# Side-chain swaps in a minibinder against a bacterial toxin

The target was a bacterial toxin, or possibly one domain of it: MKPFRWSPEKNEIVKAERGMSFERIVVSIEAGGLLDILAHSNQAKYPGQRVLVVACDSYVYLVPFVEEEDYFFLKTVIPSRKATRDYLDQGETDAEK

The starting design was an 88-residue minibinder: MNAFERLFEEFEREFERLPEDDFDAKVEAYDNAMSQGFREYLRALRAGEDPERVLREYERLVDRIEDLFDRWFYRQRPNMRRARGELQ

This is the structural model for those sequences.
């Protein structure tokens, strides 16, 4: 898997505004918290629009990203109530394993 | 109507104007609205407004922004395909 990268300036904004950081997201992915990856079905019109679905601290975050040649660039972190609801039951079941 | 409510109305108007299927544009609108809300939160505290009221209004704005984005994203969910195996 390619390494993850992000804007340091965006990371400070996400920390201040949302109490989350790209570092914590990556740690969660490495600890088995990557629940899903979603891609826009119309790649001809919207090439490369994809989202990581990441569990962290019993909540689910949507992490839009772009694949570059040598890394995945994380654009932002969006907490999602609906994704928490949809994946939480599944994630809680899988967390027993 | 307070400043946070005006910010939400501006966000909602911009969000609705953007192409319904353009995920990256919607994300940018979300980020901009979140930043505007945080700046207003800081401005109001610096101006000496009541901290508990300002926090409640800011938290309500954040909740409304997240809810609107979340509802939109889930309308687009049928147009999103699972690609988990592609990153491995």
């Amino acid at each position: 898997m390619k390494p993850f990268r992000w804007s340091p300036e965006k990371n400070e904004i996400v920390k201040a505004e949302r109490g989350m950081s790209f570092e914590r997201i990556v740690v969660s992915i490495e600890a088995g918290g990557l629940l899903d990856i979603l891609a826009h079905s119309n790649q001809a019109k919207y090439p490369g629009q994809r989202v990581l679905v990441v569990a962290c601290d019993s909540y689910v975050y949507l992490v839009p990203f772009v694949e570059e040649e040598d890394y995945f660039f994380l654009k932002t972190v969006i907490p999602s109530r609906k994704a928490t609801r949809d994946y939480l039951d599944q994630g809680e079941t899988d967390a027993e394993k | 109507m307070n400043a946070f409510e005006r910010l939400f109305e501006e966000f909602e108007r911009e969000f609705e104007r953007l192409p319904e299927d353009d995920f990256d544009a919607k994300v940018e609108a979300y980020d901009n609205a979140m930043s505007q809300g945080f700046r207003e939160y800081l401005r109001a505290l610096r101006a000496g407004e009541d901290p508990e009221r300002v926090l409640r209004e800011y938290e309500r704005l954040v909740d409304r922004i997240e809810d609107l984005f979340d509802r939109w994203f889930y309308r687009q969910r049928p147009n999103m395909r699972r690609a988990r195996g592609e990153l491995q």

All structures and outcomes here are a model's predictions about the interface, and none was measured in a laboratory.

1. The first candidate put serine in place of the binder's Asp22, valine in place of both Phe38 and Tyr58, and lysine in place of Arg77. It ranked far worse, so the starting design remained the working design. Ser22 lost aspartate's contacts with target Tyr46 and Gln49, and neighboring binder residues lost backbone hydrogen bonds to target His40 and Gln49. Val38 no longer reached target Ala16, though Lys77 still lay against target Leu38. The loosened loop around position 22 was a plausible cause, but no swap was isolated.

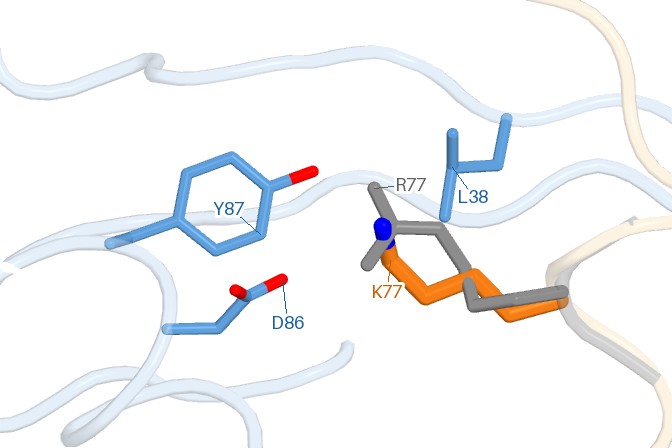
Lysine in place of Arg77 near target Leu38, Asp86 and Tyr87, with the old side chain gray, the new one orange and target residues blue. Here and below, any dashes link polar atoms that lie close in one sampled model; a bond that most other predictions lack is treated as absent in the text.

2. Next came glycine in place of binder Phe73, alanine in place of Tyr74, histidine in place of Asn79 and tyrosine in place of Arg81. The candidate ranked worse and was dropped. Glycine gave up the ring's packing against target Leu38 and Leu62, while alanine kept target Lys82 but lost Ala83 and Asp86. Positions 79 and 81 retained their backbone hydrogen bonds to target Ser41 and Ala39, so the missing aromatic rings were the likelier problem.

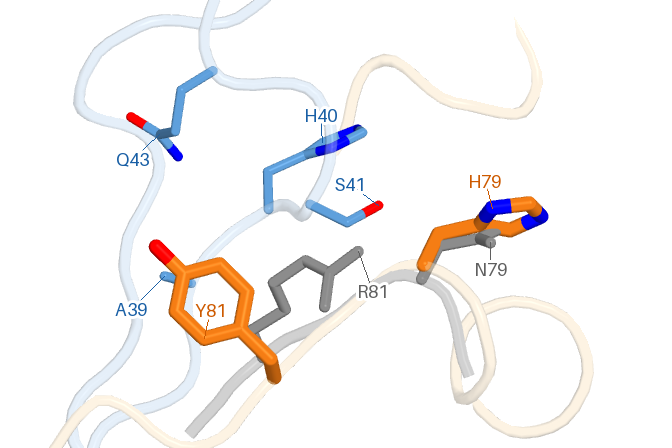
Tyrosine in place of Arg81 and histidine in place of Asn79, with target Ala39, His40, Ser41 and Gln43.

3. Asparagine in place of binder Asp31, on its own, ranked worse and was not kept. Aspartate had formed salt bridges with target Lys10 and Arg18. The similarly sized amide could still hydrogen-bond to target Arg18 and Thr76, but it was neutral, suggesting that this basic patch favored a negative charge.

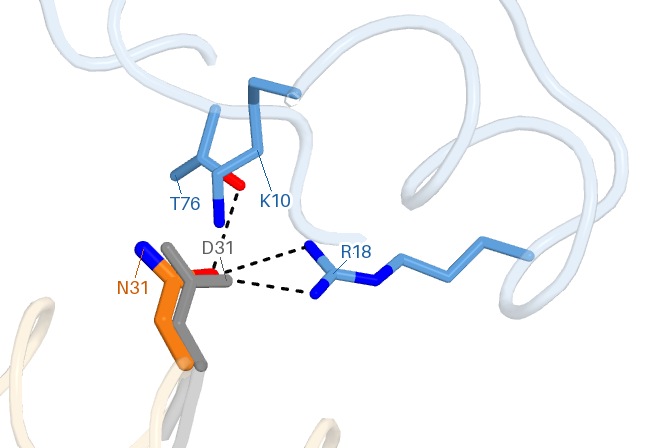
Asparagine in place of Asp31, with target Lys10, Arg18 and Thr76.

4. With aspartate in place of binder Arg71 and serine in place of Gly85, the candidate ranked better and became the working design. Arginine had only grazed target Lys82, a residue of like charge, whereas aspartate formed a salt bridge with it. Binder Arg77 also gained a hydrogen bond to target Tyr87. Position 85 made no lasting contact before or after, making the charge reversal the more likely contributor.

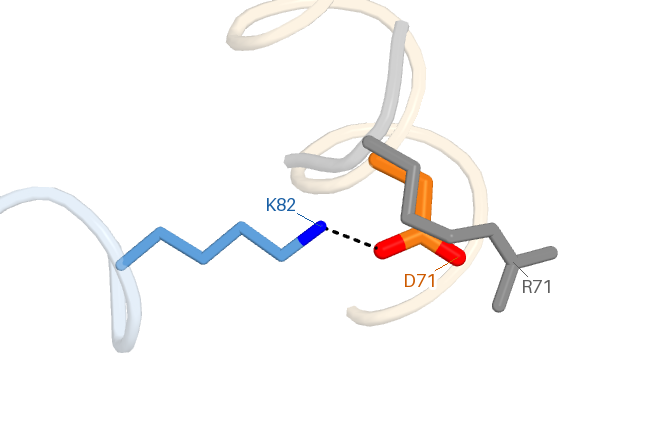
Aspartate in place of Arg71, with target Lys82.

5. This candidate carried tyrosine in place of binder Phe38, arginine in place of Tyr58, phenylalanine in place of Met80 and glutamine in place of Arg81. It ranked better, and all four swaps went forward. Arg58 settled against target Glu17, which tyrosine had scarcely reached, and the opposite charges may have helped. Tyr38 still met target Ala16 and Glu17, and the binder's strand kept its contacts along target Leu38 to Ser41. Credit could not be assigned to any one swap.

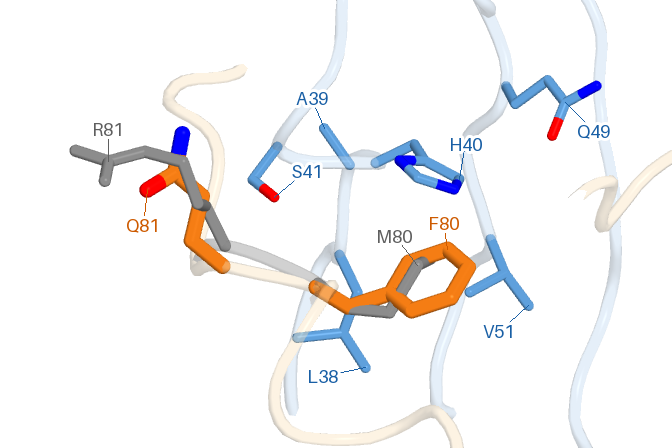
Phenylalanine in place of Met80 and glutamine in place of Arg81, with target Leu38, Ala39, His40, Ser41, Gln49 and Val51.

6. Tyrosine in place of binder Arg58, together with methionine in place of Phe73, ranked worse and was discarded. Contact with target Glu17 and Leu62, respectively, dwindled to a graze, and binder Tyr74 lost target Ala83 and Asp86. Flexible methionine may have seated this helix less well than a rigid ring, though losing the arginine could also have mattered.

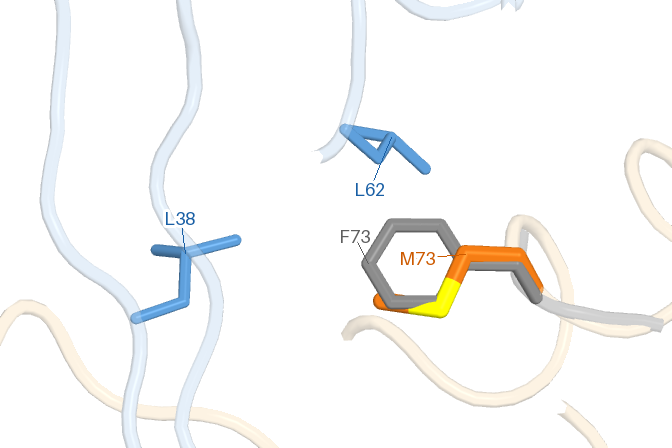
Methionine in place of Phe73, with target Leu38 and Leu62.

7. The binder then received phenylalanine in place of Tyr38, valine in place of Gln81, serine in place of Ala83 and glutamate in place of Gln88. Its rank was about the same, and the working design stood. Phe38 covered target Ala16 and Glu17 as tyrosine had, and Glu88 lost only a glancing contact with target Leu34. Val81 and Ser83 shed some packing but kept their backbone hydrogen bonds to target Ala39 and Ile37, which may have been what counted.

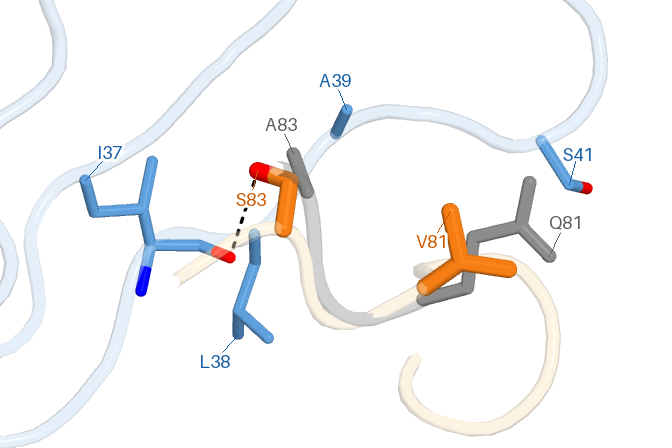
Valine in place of Gln81 and serine in place of Ala83, with target Ile37, Leu38, Ala39 and Ser41.

8. Isoleucine in place of binder Gln81 ranked about level and was not adopted. Packing against target Ser41 disappeared, but the backbone hydrogen bond to target Ala39 survived. This strand position seemed to depend more on its main chain than on its side chain.

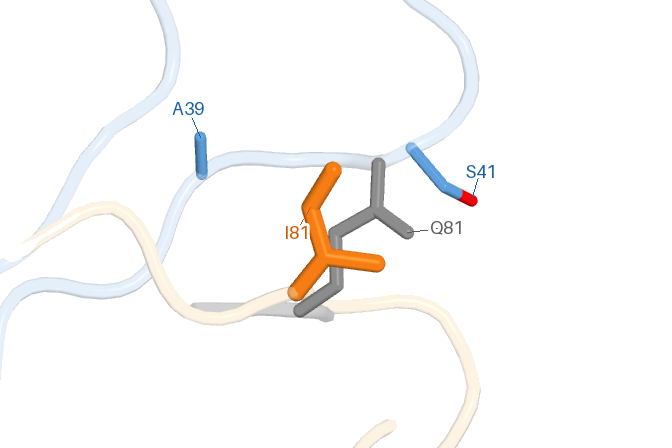
Isoleucine in place of Gln81, with target Ala39 and Ser41.

9. Alanine in place of binder Pro19, isoleucine in place of Tyr30, glutamine in place of Ser35 and histidine in place of Arg77 made up the next candidate. It ranked far worse and was set aside. Tyr30 had lain against target Arg18 and Ile78, but isoleucine only brushed Ile78. His77 lost target Leu38 and Tyr87, and Ala19 lost a faint contact with target Tyr46. Gln35 packed against target Ile13, apparently too little to compensate.

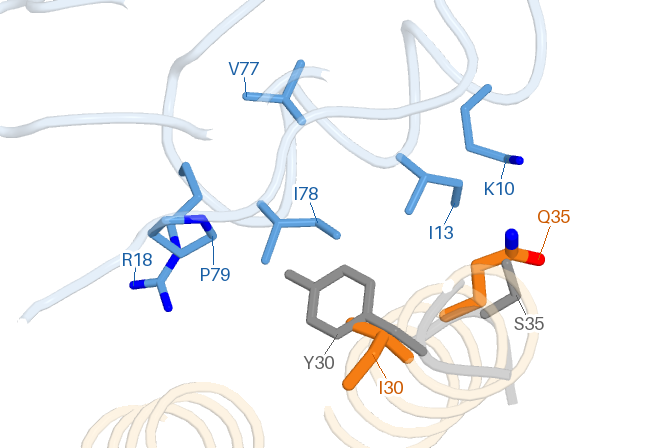
Isoleucine in place of Tyr30 and glutamine in place of Ser35, with target Lys10, Ile13, Arg18, Val77, Ile78 and Pro79.

10. A candidate with leucine in place of both Phe23 and Phe73 on the binder ranked worse, leaving the working design unchanged. Leu23 kept target Gln49 and Val51 but fell short of Pro64. Leu73 still met target Leu62, although binder Tyr74 lost target Ala83. These contacts alone did not reveal which leucine was costly.

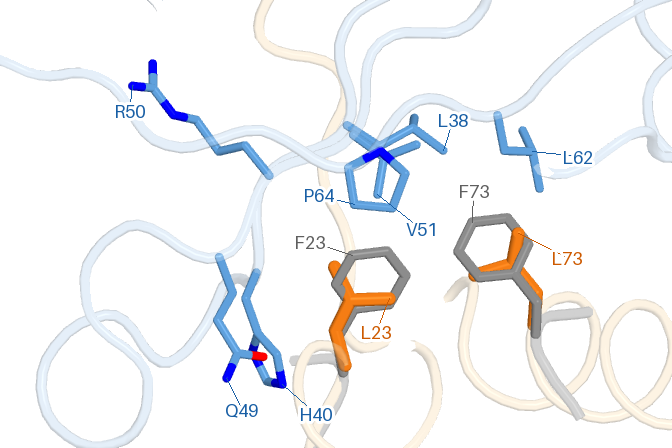
Leucine in place of Phe23 and of Phe73, with target Leu38, His40, Gln49, Arg50, Val51, Leu62 and Pro64.

11. Leucine in place of binder Phe23, this time alone, ranked better and entered the working design. It again kept target Gln49 and Val51 and lost Pro64, so its own contacts did not explain the gain. Further away, binder Tyr38 shifted from target Glu17 to Ile13, and binder Asp63 formed a salt bridge with target Arg18, perhaps reflecting a small resettling. The comparison pointed to Leu73 as the previous candidate's liability.

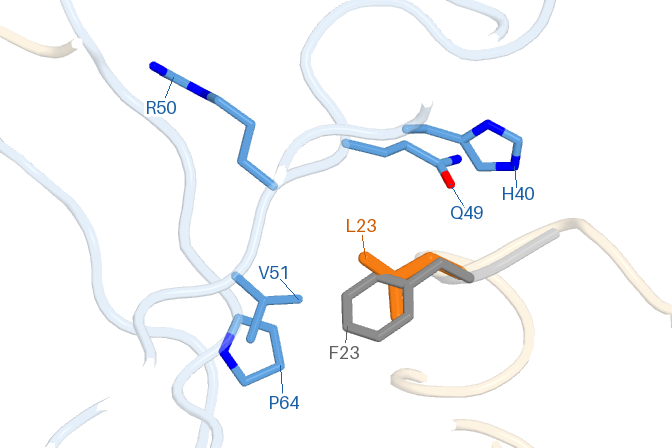
Leucine in place of Phe23, with target His40, Gln49, Arg50, Val51 and Pro64.

12. Histidine in place of binder Arg77 ranked far worse and was not retained. Arginine's long side chain had run along target Leu38 and hydrogen-bonded to Tyr87, whereas the shorter, mostly neutral histidine made no stable contact. Reach, and possibly charge, appeared important here. This swap may also have accounted for much of the decline in candidate 9.

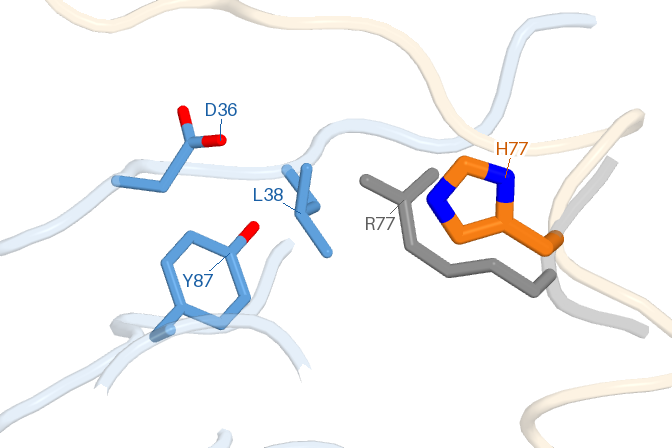
Histidine in place of Arg77, with target Asp36, Leu38 and Tyr87.

13. Combining histidine in place of binder Leu23 with valine in place of Tyr30 gave a candidate that ranked far worse, and neither swap was kept. The polar His23 left the hydrophobic target Val51 and packed against His40 instead. Val30 retained target Ile78 but lost Thr76. Either could have been responsible, although this echoed candidate 9, which also had a smaller, branched residue at position 30.

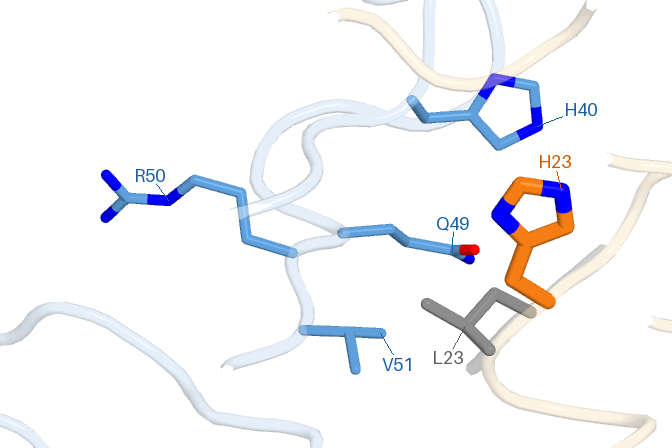
Histidine in place of Leu23, with target His40, Gln49, Arg50 and Val51.

14. Tyrosine in place of binder Arg58 was paired with alanine in place of Asn79. The pair ranked worse and went no further. In the working design, Arg58 packed against target Ala16 and hydrogen-bonded to its backbone, and tyrosine traded this for a hydrogen bond to target Glu17. Ala79 preserved the backbone bonds to target Ser41. As in candidate 6, losing the arginine was a possible but unproven cause.

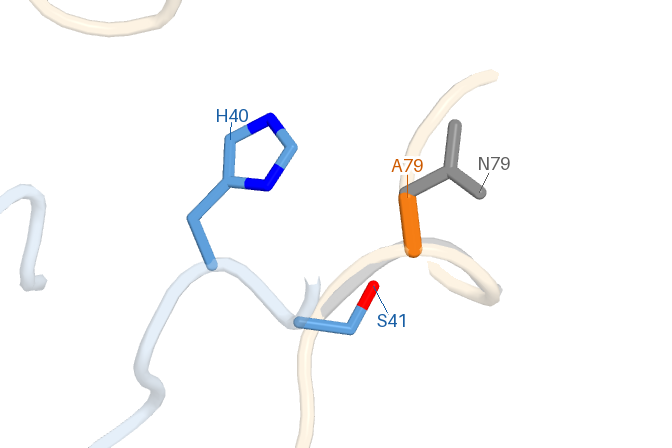
Alanine in place of Asn79, with target His40 and Ser41.

15. With histidine in place of binder Tyr74, the ranking hardly moved, and the working design was retained. Histidine stayed against target Lys82 but lost Ala83 and Asp86, while binder Phe73 gained target Val51 and binder Gln81 hydrogen-bonded to target Ser41. Binder Arg77 also lost its hydrogen bond to target Tyr87, so that bond alone probably did not explain candidate 12.

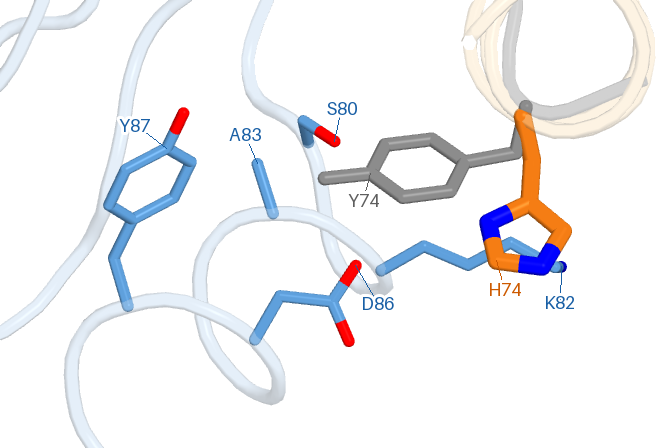
Histidine in place of Tyr74, with target Ser80, Lys82, Ala83, Asp86 and Tyr87.

16. Glutamine in place of binder Asn79 and arginine in place of Glu86 ranked much like the working design, which stayed. Gln79 kept the backbone bonds to target Ser41. Arg86 removed a like-charge approach to target Glu67 but found no partner, suggesting that the repulsion had cost little.

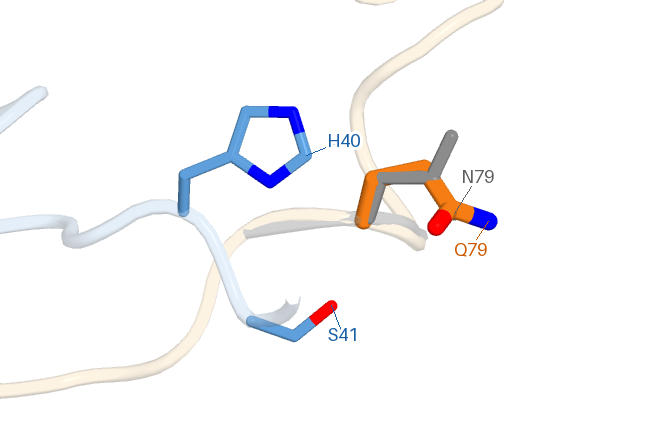
Glutamine in place of Asn79, with target His40 and Ser41.

17. Phenylalanine in place of binder Arg77, with threonine in place of Asn79, ranked worse and was not carried forward. Thr79 kept the backbone bonds to target Ser41. Phe77 packed against target Leu38 but offered neither a charge nor a hydrogen bond to Tyr87. The retained packing might explain why the decline was smaller than with histidine, though the lysine in candidate 1 had kept it too, amid other swaps.

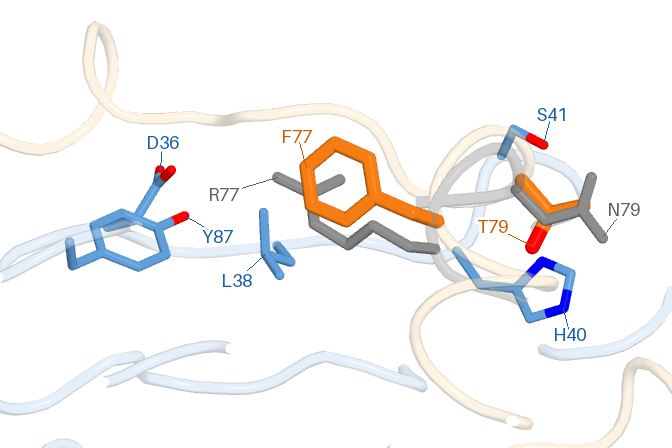
Threonine in place of Asn79 and phenylalanine in place of Arg77, with target Asp36, Leu38, His40, Ser41 and Tyr87.

Candidate 11 was the best overall. It carried Leu23, Tyr38, Arg58, Asp71, Phe80, Gln81 and Ser85, had a confidently predicted interface and ranked far better than the starting design: MNAFERLFEEFEREFERLPEDDLDAKVEAYDNAMSQGYREYLRALRAGEDPERVLRERERLVDRIEDLFDDWFYRQRPNFQRARSELQ

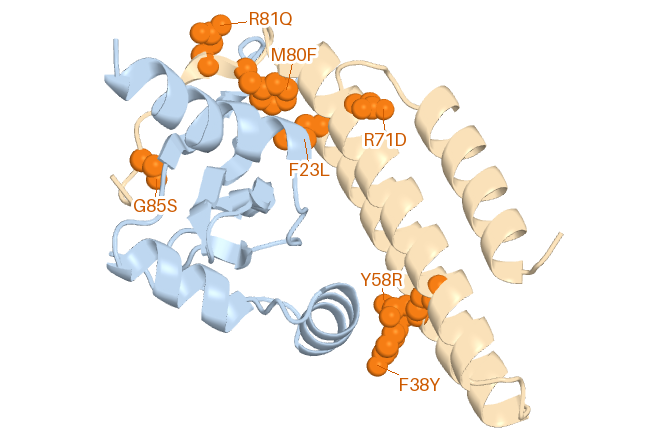
The final complex, with the target pale blue, the binder pale orange and side chains that differ from the start as orange spheres.

Against this toxin, the predictions favored acidic binder residues facing basic target ones: Asp31 by Lys10 and, probably, Asp71 by Lys82. They favored Arg77 along target Leu38, and leucine over phenylalanine at position 23, beside target Val51. Less directly, they supported Phe73 against target Leu38 and Leu62, Tyr30 against Ile78, Arg58 near Ala16 and Glu17, and Asp22 by Tyr46 and Gln49.

Binder positions 79, 81 and 83 held target Ser41, Ala39 and Ile37 through backbone hydrogen bonds that survived every swap tried there, and position 81 tolerated varied side chains. Either phenylalanine or tyrosine seemed acceptable at 38, as did histidine at 74. The clearest things to avoid were histidine at 77 and a neutral amide at 31. Smaller residues at 30, nonaromatic ones at 73 and histidine at 23 also looked unfavorable, though they were tried only alongside other swaps.